Side-chain swaps in an antibody Fv against an archaeal UPF0235 protein

The target was the UPF0235 protein CMA63_03650 from Archaea, possibly a single domain of it. All structures and outcomes here were predicted by a model, not measured, and real binding may differ.

Target sequence: MTCRIAPICRLINGQVVWLNVALASCIQSTLDGAVLIDVEVLPGSKRQGIIGFNQWRGKLTVAVRAEARNGMANQAVVHVMATSLSLSTSKMHVVSGAKSRIKKVRIEGVHSDHLIEKITTLVEG

Starting Fv: VH: QVQLQQSGAELVRPGTSVKVSCKASGYTFTAYSIEWIKQRPGQGLEWIGVIYPKLGETNYNEKFRVKATLTADKSSSTAYMQLSSLTSDDSAVYFCARGLGDYWGQGTLVTVSA VL: DIVMTQAAPSVPVTPGESVSISCRSSKSLLESNGGNQLFWFLQRPGQSPQVLIYRGSNRFSGVPDRFSGSGSGTAFTLRISRVEAEDVGVYYCMQDLQSPPTFGSGTRLEIK

Here is the predicted structure of the unmutated complex.
Amino acid sequence: MTCRIAPICRLINGQVVWLNVALASCIQSTLDGAVLIDVEVLPGSKRQGIIGFNQWRGKLTVAVRAEARNGMANQAVVHVMATSLSLSTSKMHVVSGAKSRIKKVRIEGVHSDHLIEKITTLVEG
Amino acid sequence: QVQLQQSGAELVRPGTSVKVSCKASGYTFTAYSIEWIKQRPGQGLEWIGVIYPKLGETNYNEKFRVKATLTADKSSSTAYMQLSSLTSDDSAVYFCARGLGDYWGQGTLVTVSA
Amino acid sequence: DIVMTQAAPSVPVTPGESVSISCRSSKSLLESNGGNQLFWFLQRPGQSPQVLIYRGSNRFSGVPDRFSGSGSGTAFTLRISRVEAEDVGVYYCMQDLQSPPTFGSGTRLEIK
Repeated sequence: MTCRIAPICRLINGQVVWLNVALASCIQSTLDGAVLIDVEVLPGSKRQGIIGFNQWRGKLTVAVRAEARNGMANQAVVHVMATSLSLSTSKMHVVSGAKSRIKKVRIEGVHSDHLIEKITTLVEG
Repeated sequence: QVQLQQSGAELVRPGTSVKVSCKASGYTFTAYSIEWIKQRPGQGLEWIGVIYPKLGETNYNEKFRVKATLTADKSSSTAYMQLSSLTSDDSAVYFCARGLGDYWGQGTLVTVSA
Repeated sequence: DIVMTQAAPSVPVTPGESVSISCRSSKSLLESNGGNQLFWFLQRPGQSPQVLIYRGSNRFSGVPDRFSGSGSGTAFTLRISRVEAEDVGVYYCMQDLQSPPTFGSGTRLEIK
């Protein structure tokens, strides 16, 4: 297996690191060309950002400053993700889990492989 | 290969504090969470909390929010758990785990004895 | 917190036979995508827990196919066929639908 096949295949401290499986388990492509990503929200955080992923849970972890109970967490998640990934907020929507720490986010106008590369670079950087 | 190597067993007195370390190797430390689990002798498992080393953010089981403090040192790829105001109820084996599943430390026995 | 109940504290088994271990949750673990946030762990004597089954029925890499998870919602079963001596230990179910993740009390598998 070569790093040319997977943009998230990295040599880190002399090891090949495979992140595709963890991110692939939280990312789905839709038939109409969008991407769905499963997100676990860490609300009420002093700092915000995309802070990691968990292959067992199949979720990307996003820290936000907003508290979970007032619906403002949904807008905060979209803002943090769009800002972190340099994507437009108008192309991102919470489509499931509006009142839950586990949310599904729909992202239009991005291919899943490119999204995987962006997230991997951000989390490892 | 991925490893989580925990510090050795501790025998401590009530009312003191203890700090358990969990040194990670073989992967990008800042890309994964470290979660801490308590197991009292002959009993089940309790989740203490999680730390995300990239930003140092934490989430605690409310039961442990005052008892435990989770930190991480990115330069040494080491996560820490400090337990304060120790009582006999804190005597347990404590595990660190990457992402609560795929790799676990070997456990650290903490014994609180008068 | 979601309460996880494993009614049987122990189950004796003869090597080569099959056994089922039950787990119930106080709340449905089924997500809107059809997946269950239910996990099974084995802790062998003197060892750290190891994951066997994730998200209801998916075997972790390297877990023999004689381990299978089933069930949905609030009731789940771990089936172990052709039990081997190395299967001795305590089996825990865990939910991760709600923080904090919570574990069942464990079911000890004992060889007769």

Numbering runs sequentially along each chain, and residues marked VH or VL belong to the binder. In the starting design, VH CDR-H2 lay against target Leu42, Arg47, Ile51 and Thr61, while CDR-H1 reached target Phe53 and Glu124. Target Trp56, on a loop, was surrounded by VL Phe39, Tyr54 and Phe60 and VH Asp102. Its neighbor Arg57 formed salt bridges with VH Glu35 and VL Asp96, and VL Glu31 paired with target Lys59. Each mutant was made from, and compared with, the best design so far, called the parent.

Mutant 1. VH Leu100Ala shortened a CDR-H3 residue that only grazed target Asn54, Trp56 and Arg57. Under this swap, predicted affinity moved downward, and the starting design remained the parent. The mutant could not be placed reliably on the target. Leucine may have helped shape its own loop, a role that direct contacts would not reveal.

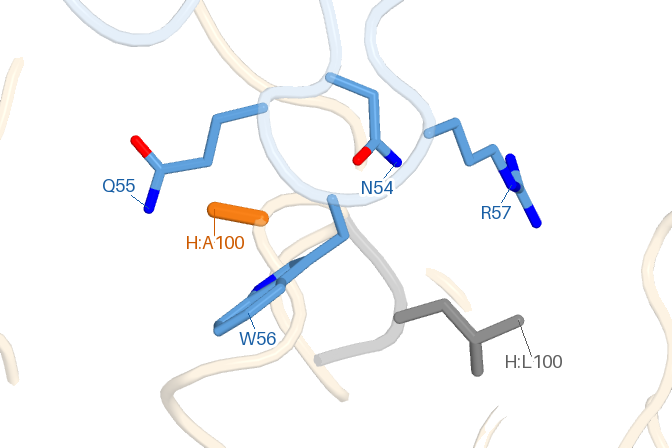
VH Leu100Ala near target Asn54, Trp56 and Arg57, with the designs superimposed, the old side chain gray, the new one orange and target residues blue. Throughout, dashed lines are the polar contacts of just the one model drawn; a bond that most other predictions lack is treated as absent in the text.

Mutant 2. VL Asn33Thr changed a CDR-L1 residue in marginal contact with target Asp38 and Lys104. With threonine installed, the Fv was predicted to be a superior binder, and it became the parent. Thr33 packed along the target strand of Ile102, Lys103 and Lys104, and its methyl group probably suited the nonpolar parts of that surface. Elsewhere, VH Thr30 gained a hydrogen bond to the target Val123 backbone, VL Ser32 bonded to target Ser96 through its own backbone, and VH Leu100 settled against target Arg57.

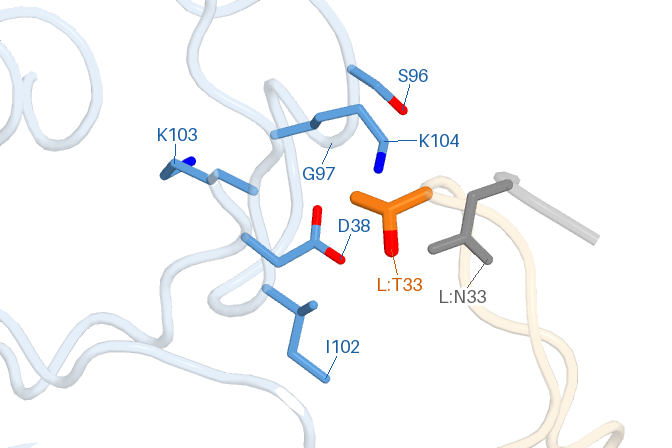
VL Asn33Thr beside target Asp38, Ile102, Lys103 and Lys104, with the designs superimposed.

Mutant 3. VL Gly35Asn added a side chain at a CDR-L1 position with no steady target contact. This variant kept about the same predicted affinity and was not adopted. Asn35 merely brushed target Asp38, and hydrogen bonds from VH Thr30, VH Lys54 and VL Ser32 lapsed. The position seemed to offer asparagine little to hold.

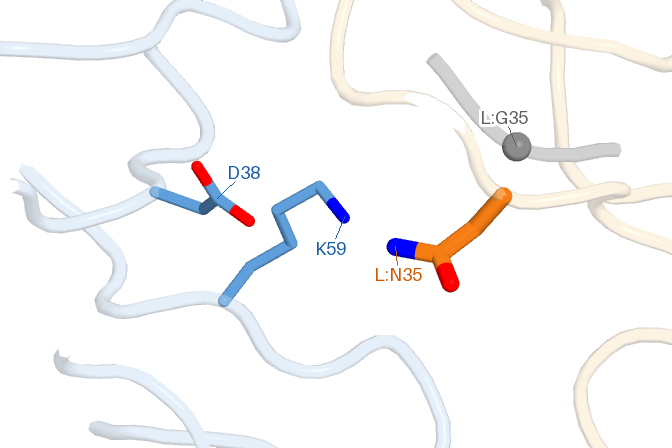
VL Gly35Asn with target Asp38 and Lys59.

Mutant 4. VH Lys54Ser + VH Leu55Asp + VL Phe39Trp + VL Asp96Asn altered both chains. In CDR-H2, Lys54 had packed on target Ile51 and Val123 and bonded to the Leu122 and Gly125 backbones, while Leu55 lay on target Arg47 and Ile51. Phe39 in CDR-L1 had touched target Trp56 and Arg57, and Asp96 in CDR-L3 had paired with that arginine. The predicted effect on binding was strongly unfavorable, so the parent stayed. No dependable pose emerged. Stripping nonpolar cover from target Ile51 was one plausible cause, but no swap could be blamed individually.

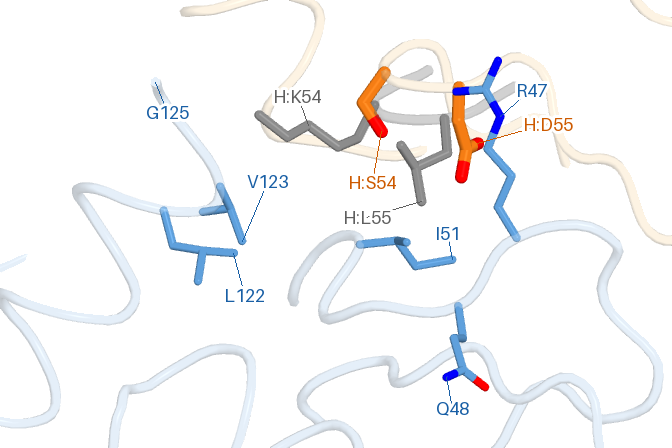
VH Lys54Ser + Leu55Asp near target Arg47, Ile51 and Val123, with the designs superimposed.

Mutant 5. VH Asp102Glu lengthened a CDR-H3 acid that packed against and hydrogen-bonded to target Trp56. Under this swap, predicted affinity hardly moved, and the parent was retained. Glu102 found no lasting partner, and the contacts VH Thr30, VH Leu100 and VL Ser32 had gained in mutant 2 faded, while VH Glu57 picked up target Leu42. The aspartate's contacts with the tryptophan were apparently dispensable.

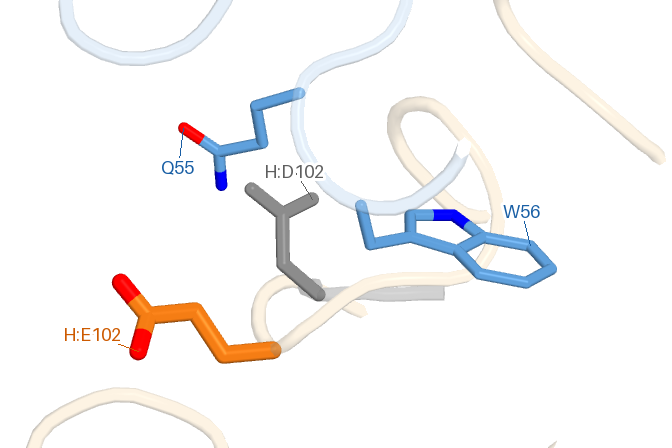
VH Asp102Glu beside target Gln55 and Trp56.

Mutant 6. VH Leu100Ser + VL Glu31Asp + VL Asp96Gly + VL Leu97Val changed three loops. Leu100 and Asp96 had both engaged target Arg57. Glu31 in CDR-L1 had paired with target Lys59 and packed on target Ile102, which Leu97 in CDR-L3 only skimmed. With these installed, the Fv was a predicted inferior binder and was set aside. Asp31 and Val97 preserved their predecessors' contacts, and VL Thr33 and Gln37 gained some, but Ser100 and Gly96 gave up the hold on Arg57. Losing the leucine may have mattered, as in mutant 1, though it was not isolated here.

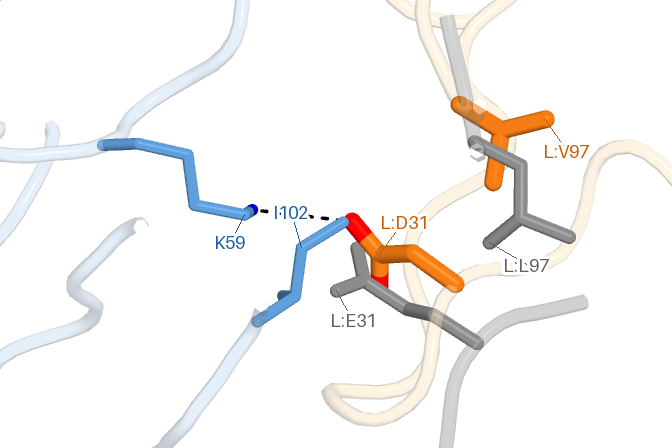
VL Glu31Asp + Leu97Val with target Lys59 and Ile102.

Mutant 7. VL Asp96Val replaced, on its own, the CDR-L3 residue that packed on target Arg57 and formed a salt bridge with it. The variant lost a great deal of predicted affinity and was dropped. Its placement on the target was uncertain. Valine cannot pair with arginine, and its branching close to the backbone may also have crowded the site, so lost charge need not have been the cause.

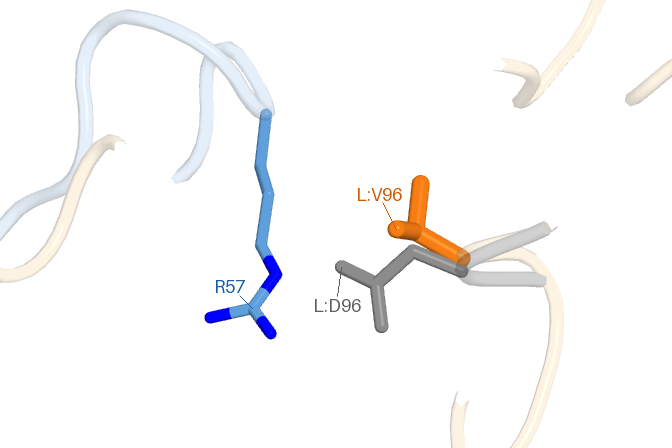
VL Asp96Val next to target Arg57, with the designs superimposed.

Mutant 8. VH Tyr52Thr removed a CDR-H2 ring that rested on target Leu42, Ile51 and Thr61, all strand residues. The computed verdict on binding was strongly unfavorable, leaving the parent unchanged. No convincing complex was obtained. Threonine was probably too small to span the largely nonpolar patch that tyrosine had covered.

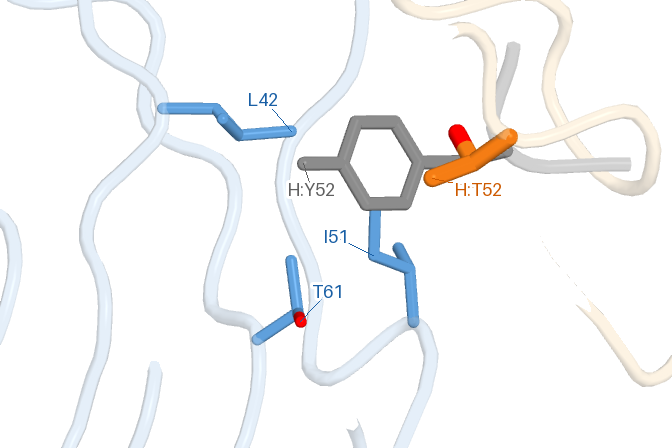
VH Tyr52Thr with target Leu42, Ile51 and Thr61.

Mutant 9. VH Ala31Leu + VH Lys54Trp + VH Leu55Trp + VL Thr33Glu enlarged each of its positions. Ala31 in CDR-H1 had packed on target Phe53 and shared a backbone hydrogen bond with it. Lys54 and Leu55 had covered target Ile51, and Thr33 had lain along target Ile102 to Lys104. Under these swaps, predicted affinity fell steeply, and the mutant was discarded. It had no trustworthy pose. Adjacent tryptophans might have overfilled the site, but the other swaps could also have contributed.

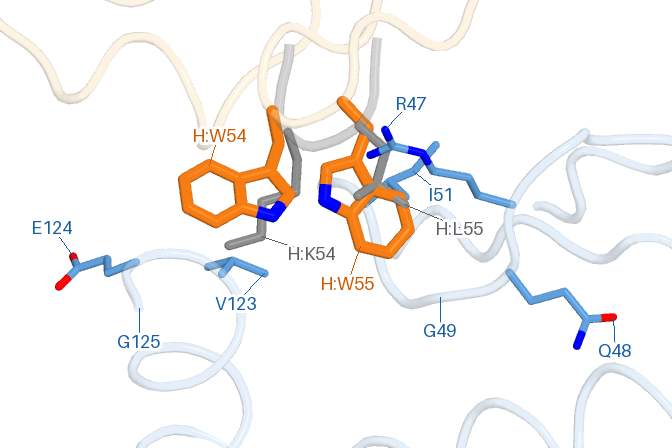
VH Lys54Trp + Leu55Trp near target Arg47, Ile51 and Val123.

Mutant 10. VH Lys54Leu + VL Glu31Asp + VL Asp96Gly + VL Leu97Ile revisited the lysine on target Ile51 and Val123, the acids paired with target Lys59 and Arg57, and the leucine near target Ile102. With these installed, the Fv was expected to bind better, and it became the parent. Leu54 kept the packing without lysine's hydrogen bonds, plausibly a good match for its nonpolar neighbors. Asp31 held its salt bridge, Gly96 bonded to Arg57 through its own backbone, and Ile97 stayed peripheral. VL Thr33 traded target Ile102 and Lys103 for Asp38, and VH Leu100 left Arg57. No single swap could take the credit, but the Asp96 salt bridge was evidently not essential.

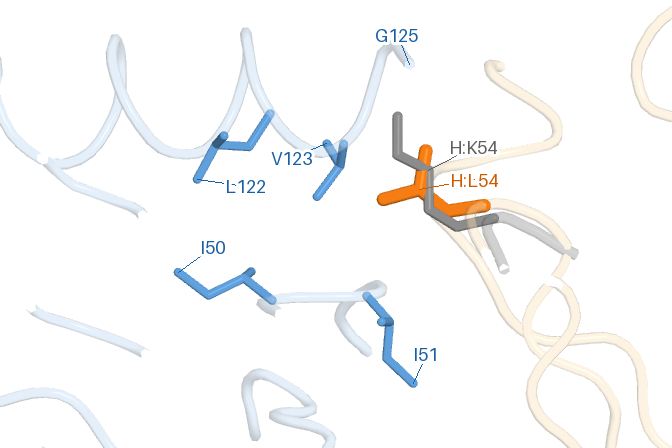
VH Lys54Leu with target Ile51, Leu122, Val123 and Gly125.

Mutant 11. VH Ala31Val enlarged the CDR-H1 residue that now packed on both target Phe53 and Val123. This variant gained predicted affinity and took over as parent. Val31 kept those contacts and the backbone bond to Phe53, and also reached target Glu124, although VH Asp102 lost its hydrogen bond to target Trp56. The modest extra bulk likely filled space between the target's strand and its final helix.

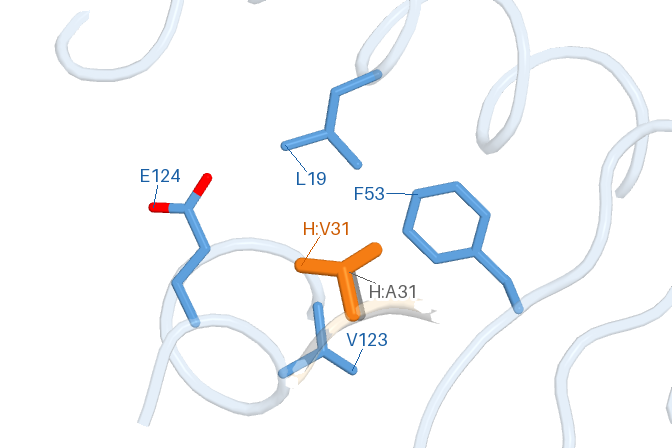
VH Ala31Val with target Leu19, Phe53, Val123 and Glu124.

Mutant 12. VH Leu100Ile moved the branch point of a CDR-H3 side chain that no longer touched the target steadily. The predicted effect on binding was unfavorable, and leucine stayed. Ile100 packed on target Trp56 and Arg57, but neighboring VH Gly99 lost its backbone hydrogen bond to target Asn54. Together with the alanine result, this suggested that leucine mattered mainly for the loop's shape.

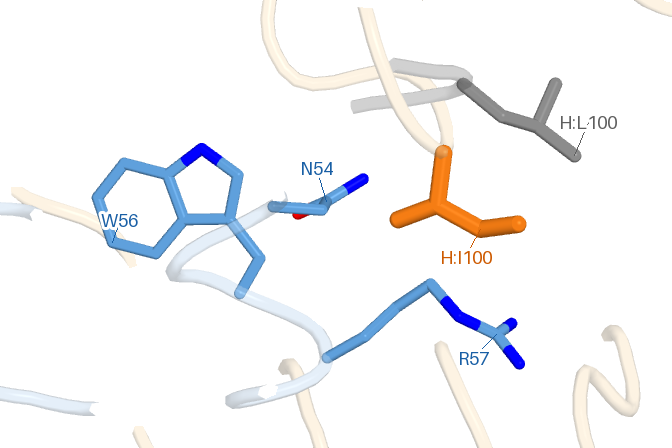
VH Leu100Ile beside target Asn54, Trp56 and Arg57.

Mutant 13. VL Gly96Ile put a side chain back in CDR-L3, where glycine in this parent only brushed target Arg57. Under this swap, modelled affinity moved downward, so glycine was kept. Ile96 packed on Arg57 and made a backbone bond to target Arg101, but VL Gln37 lost its hold on Arg57 and VH Val31 left target Glu124. As with valine, a branched nonpolar group seemed to fit badly beside the arginine.

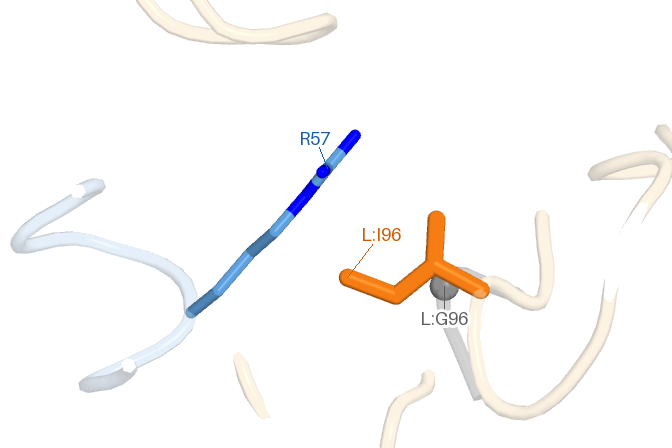
VL Gly96Ile next to target Arg57.

Mutant 14. VH Thr30Gln lengthened the CDR-H1 residue that hydrogen-bonded to the target Val123 backbone. With glutamine installed, the Fv was predicted to be a far inferior binder and was not carried forward. Gln30 made the same bond, and the only loss was VH Asn59's packing on target Leu42. The contacts did not explain so large a drop.

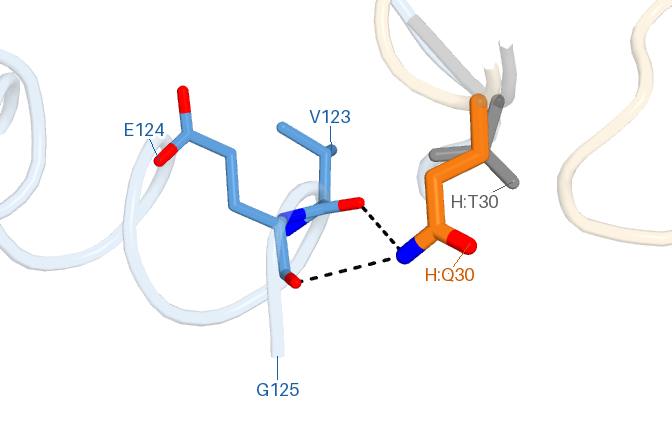
VH Thr30Gln with target Val123, Glu124 and Gly125.

Mutant 15. VL Tyr54Val replaced a framework aromatic that packed on target Trp56. The variant lost predicted affinity, and the parent stood. Val54 fell short of the target, and VL Arg55 also stopped packing on Trp56. A new backbone bond from VH Gly99 to the tryptophan apparently could not make up for the missing ring.

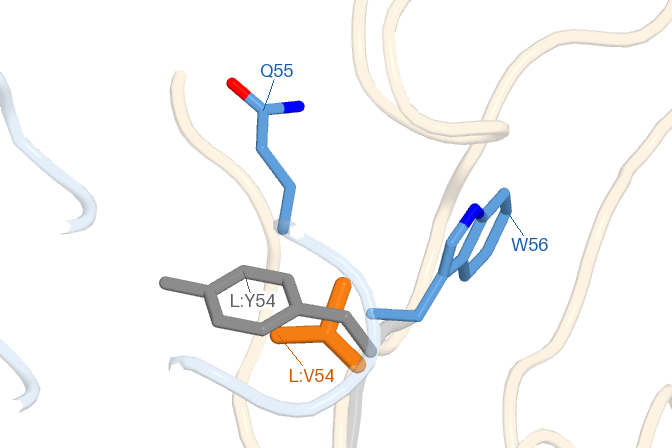
VL Tyr54Val beside target Gln55 and Trp56.

Mutant 16. VL Gln37Glu charged a CDR-L1 residue that packed on target Arg57 and hydrogen-bonded to its backbone. The computed effect on binding was unfavorable, so glutamine remained. Glu37 formed salt bridges with target Arg57 and Lys59 and touched target Ile102, but the backbone bond was gone. Glutamate cannot donate a hydrogen bond as glutamine does, and the new ion pairs may not have repaid the cost of burying its charge.

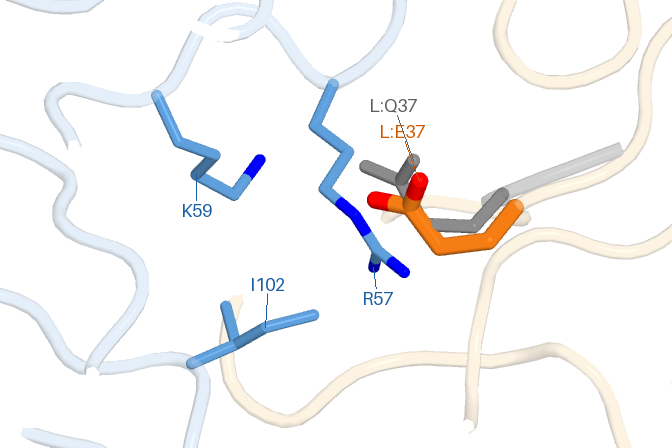
VL Gln37Glu with target Arg57, Lys59 and Ile102.

The best design was mutant 11, carrying VH Ala31Val + Lys54Leu and VL Glu31Asp + Asn33Thr + Asp96Gly + Leu97Ile. It was predicted to bind far better than the starting Fv, with moderate confidence in its interface.

Final Fv: VH: QVQLQQSGAELVRPGTSVKVSCKASGYTFTVYSIEWIKQRPGQGLEWIGVIYPLLGETNYNEKFRVKATLTADKSSSTAYMQLSSLTSDDSAVYFCARGLGDYWGQGTLVTVSA VL: DIVMTQAAPSVPVTPGESVSISCRSSKSLLDSTGGNQLFWFLQRPGQSPQVLIYRGSNRFSGVPDRFSGSGSGTAFTLRISRVEAEDVGVYYCMQGIQSPPTFGSGTRLEIK

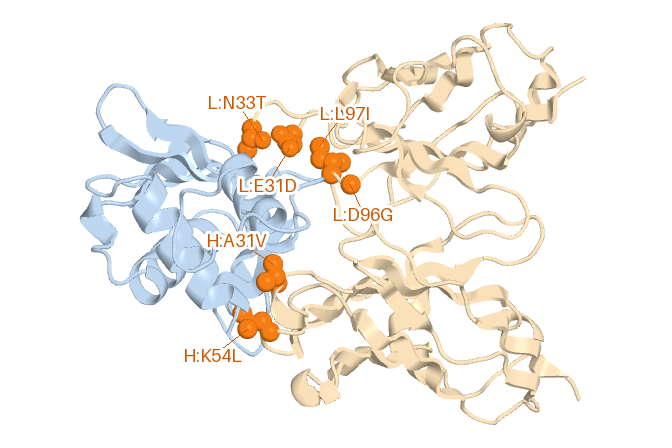
The final complex, with the target pale blue, the binder pale orange and side chains that differ from the start as orange spheres.

The predictions favored nonpolar cover for target Leu42, Ile51, Phe53 and Val123, supplied by the ring of VH Tyr52, a compact VH Val31 and leucines at VH 54 and 55, though the leucines were never tested singly. They favored aromatics around target Trp56, notably VL Tyr54. Near target Arg57, they preferred neutral VL Gln37, with room left at VL 96, where glycine served. Target Lys59 kept an acidic partner at VL 31 in the best designs, and threonine was favored at VL 33 and VH 30, as was leucine at VH 100. The predictions argued against shrinking VH Tyr52 or VL Tyr54, placing valine or isoleucine at VL 96, and assuming that extra contacts or salt bridges must improve a design.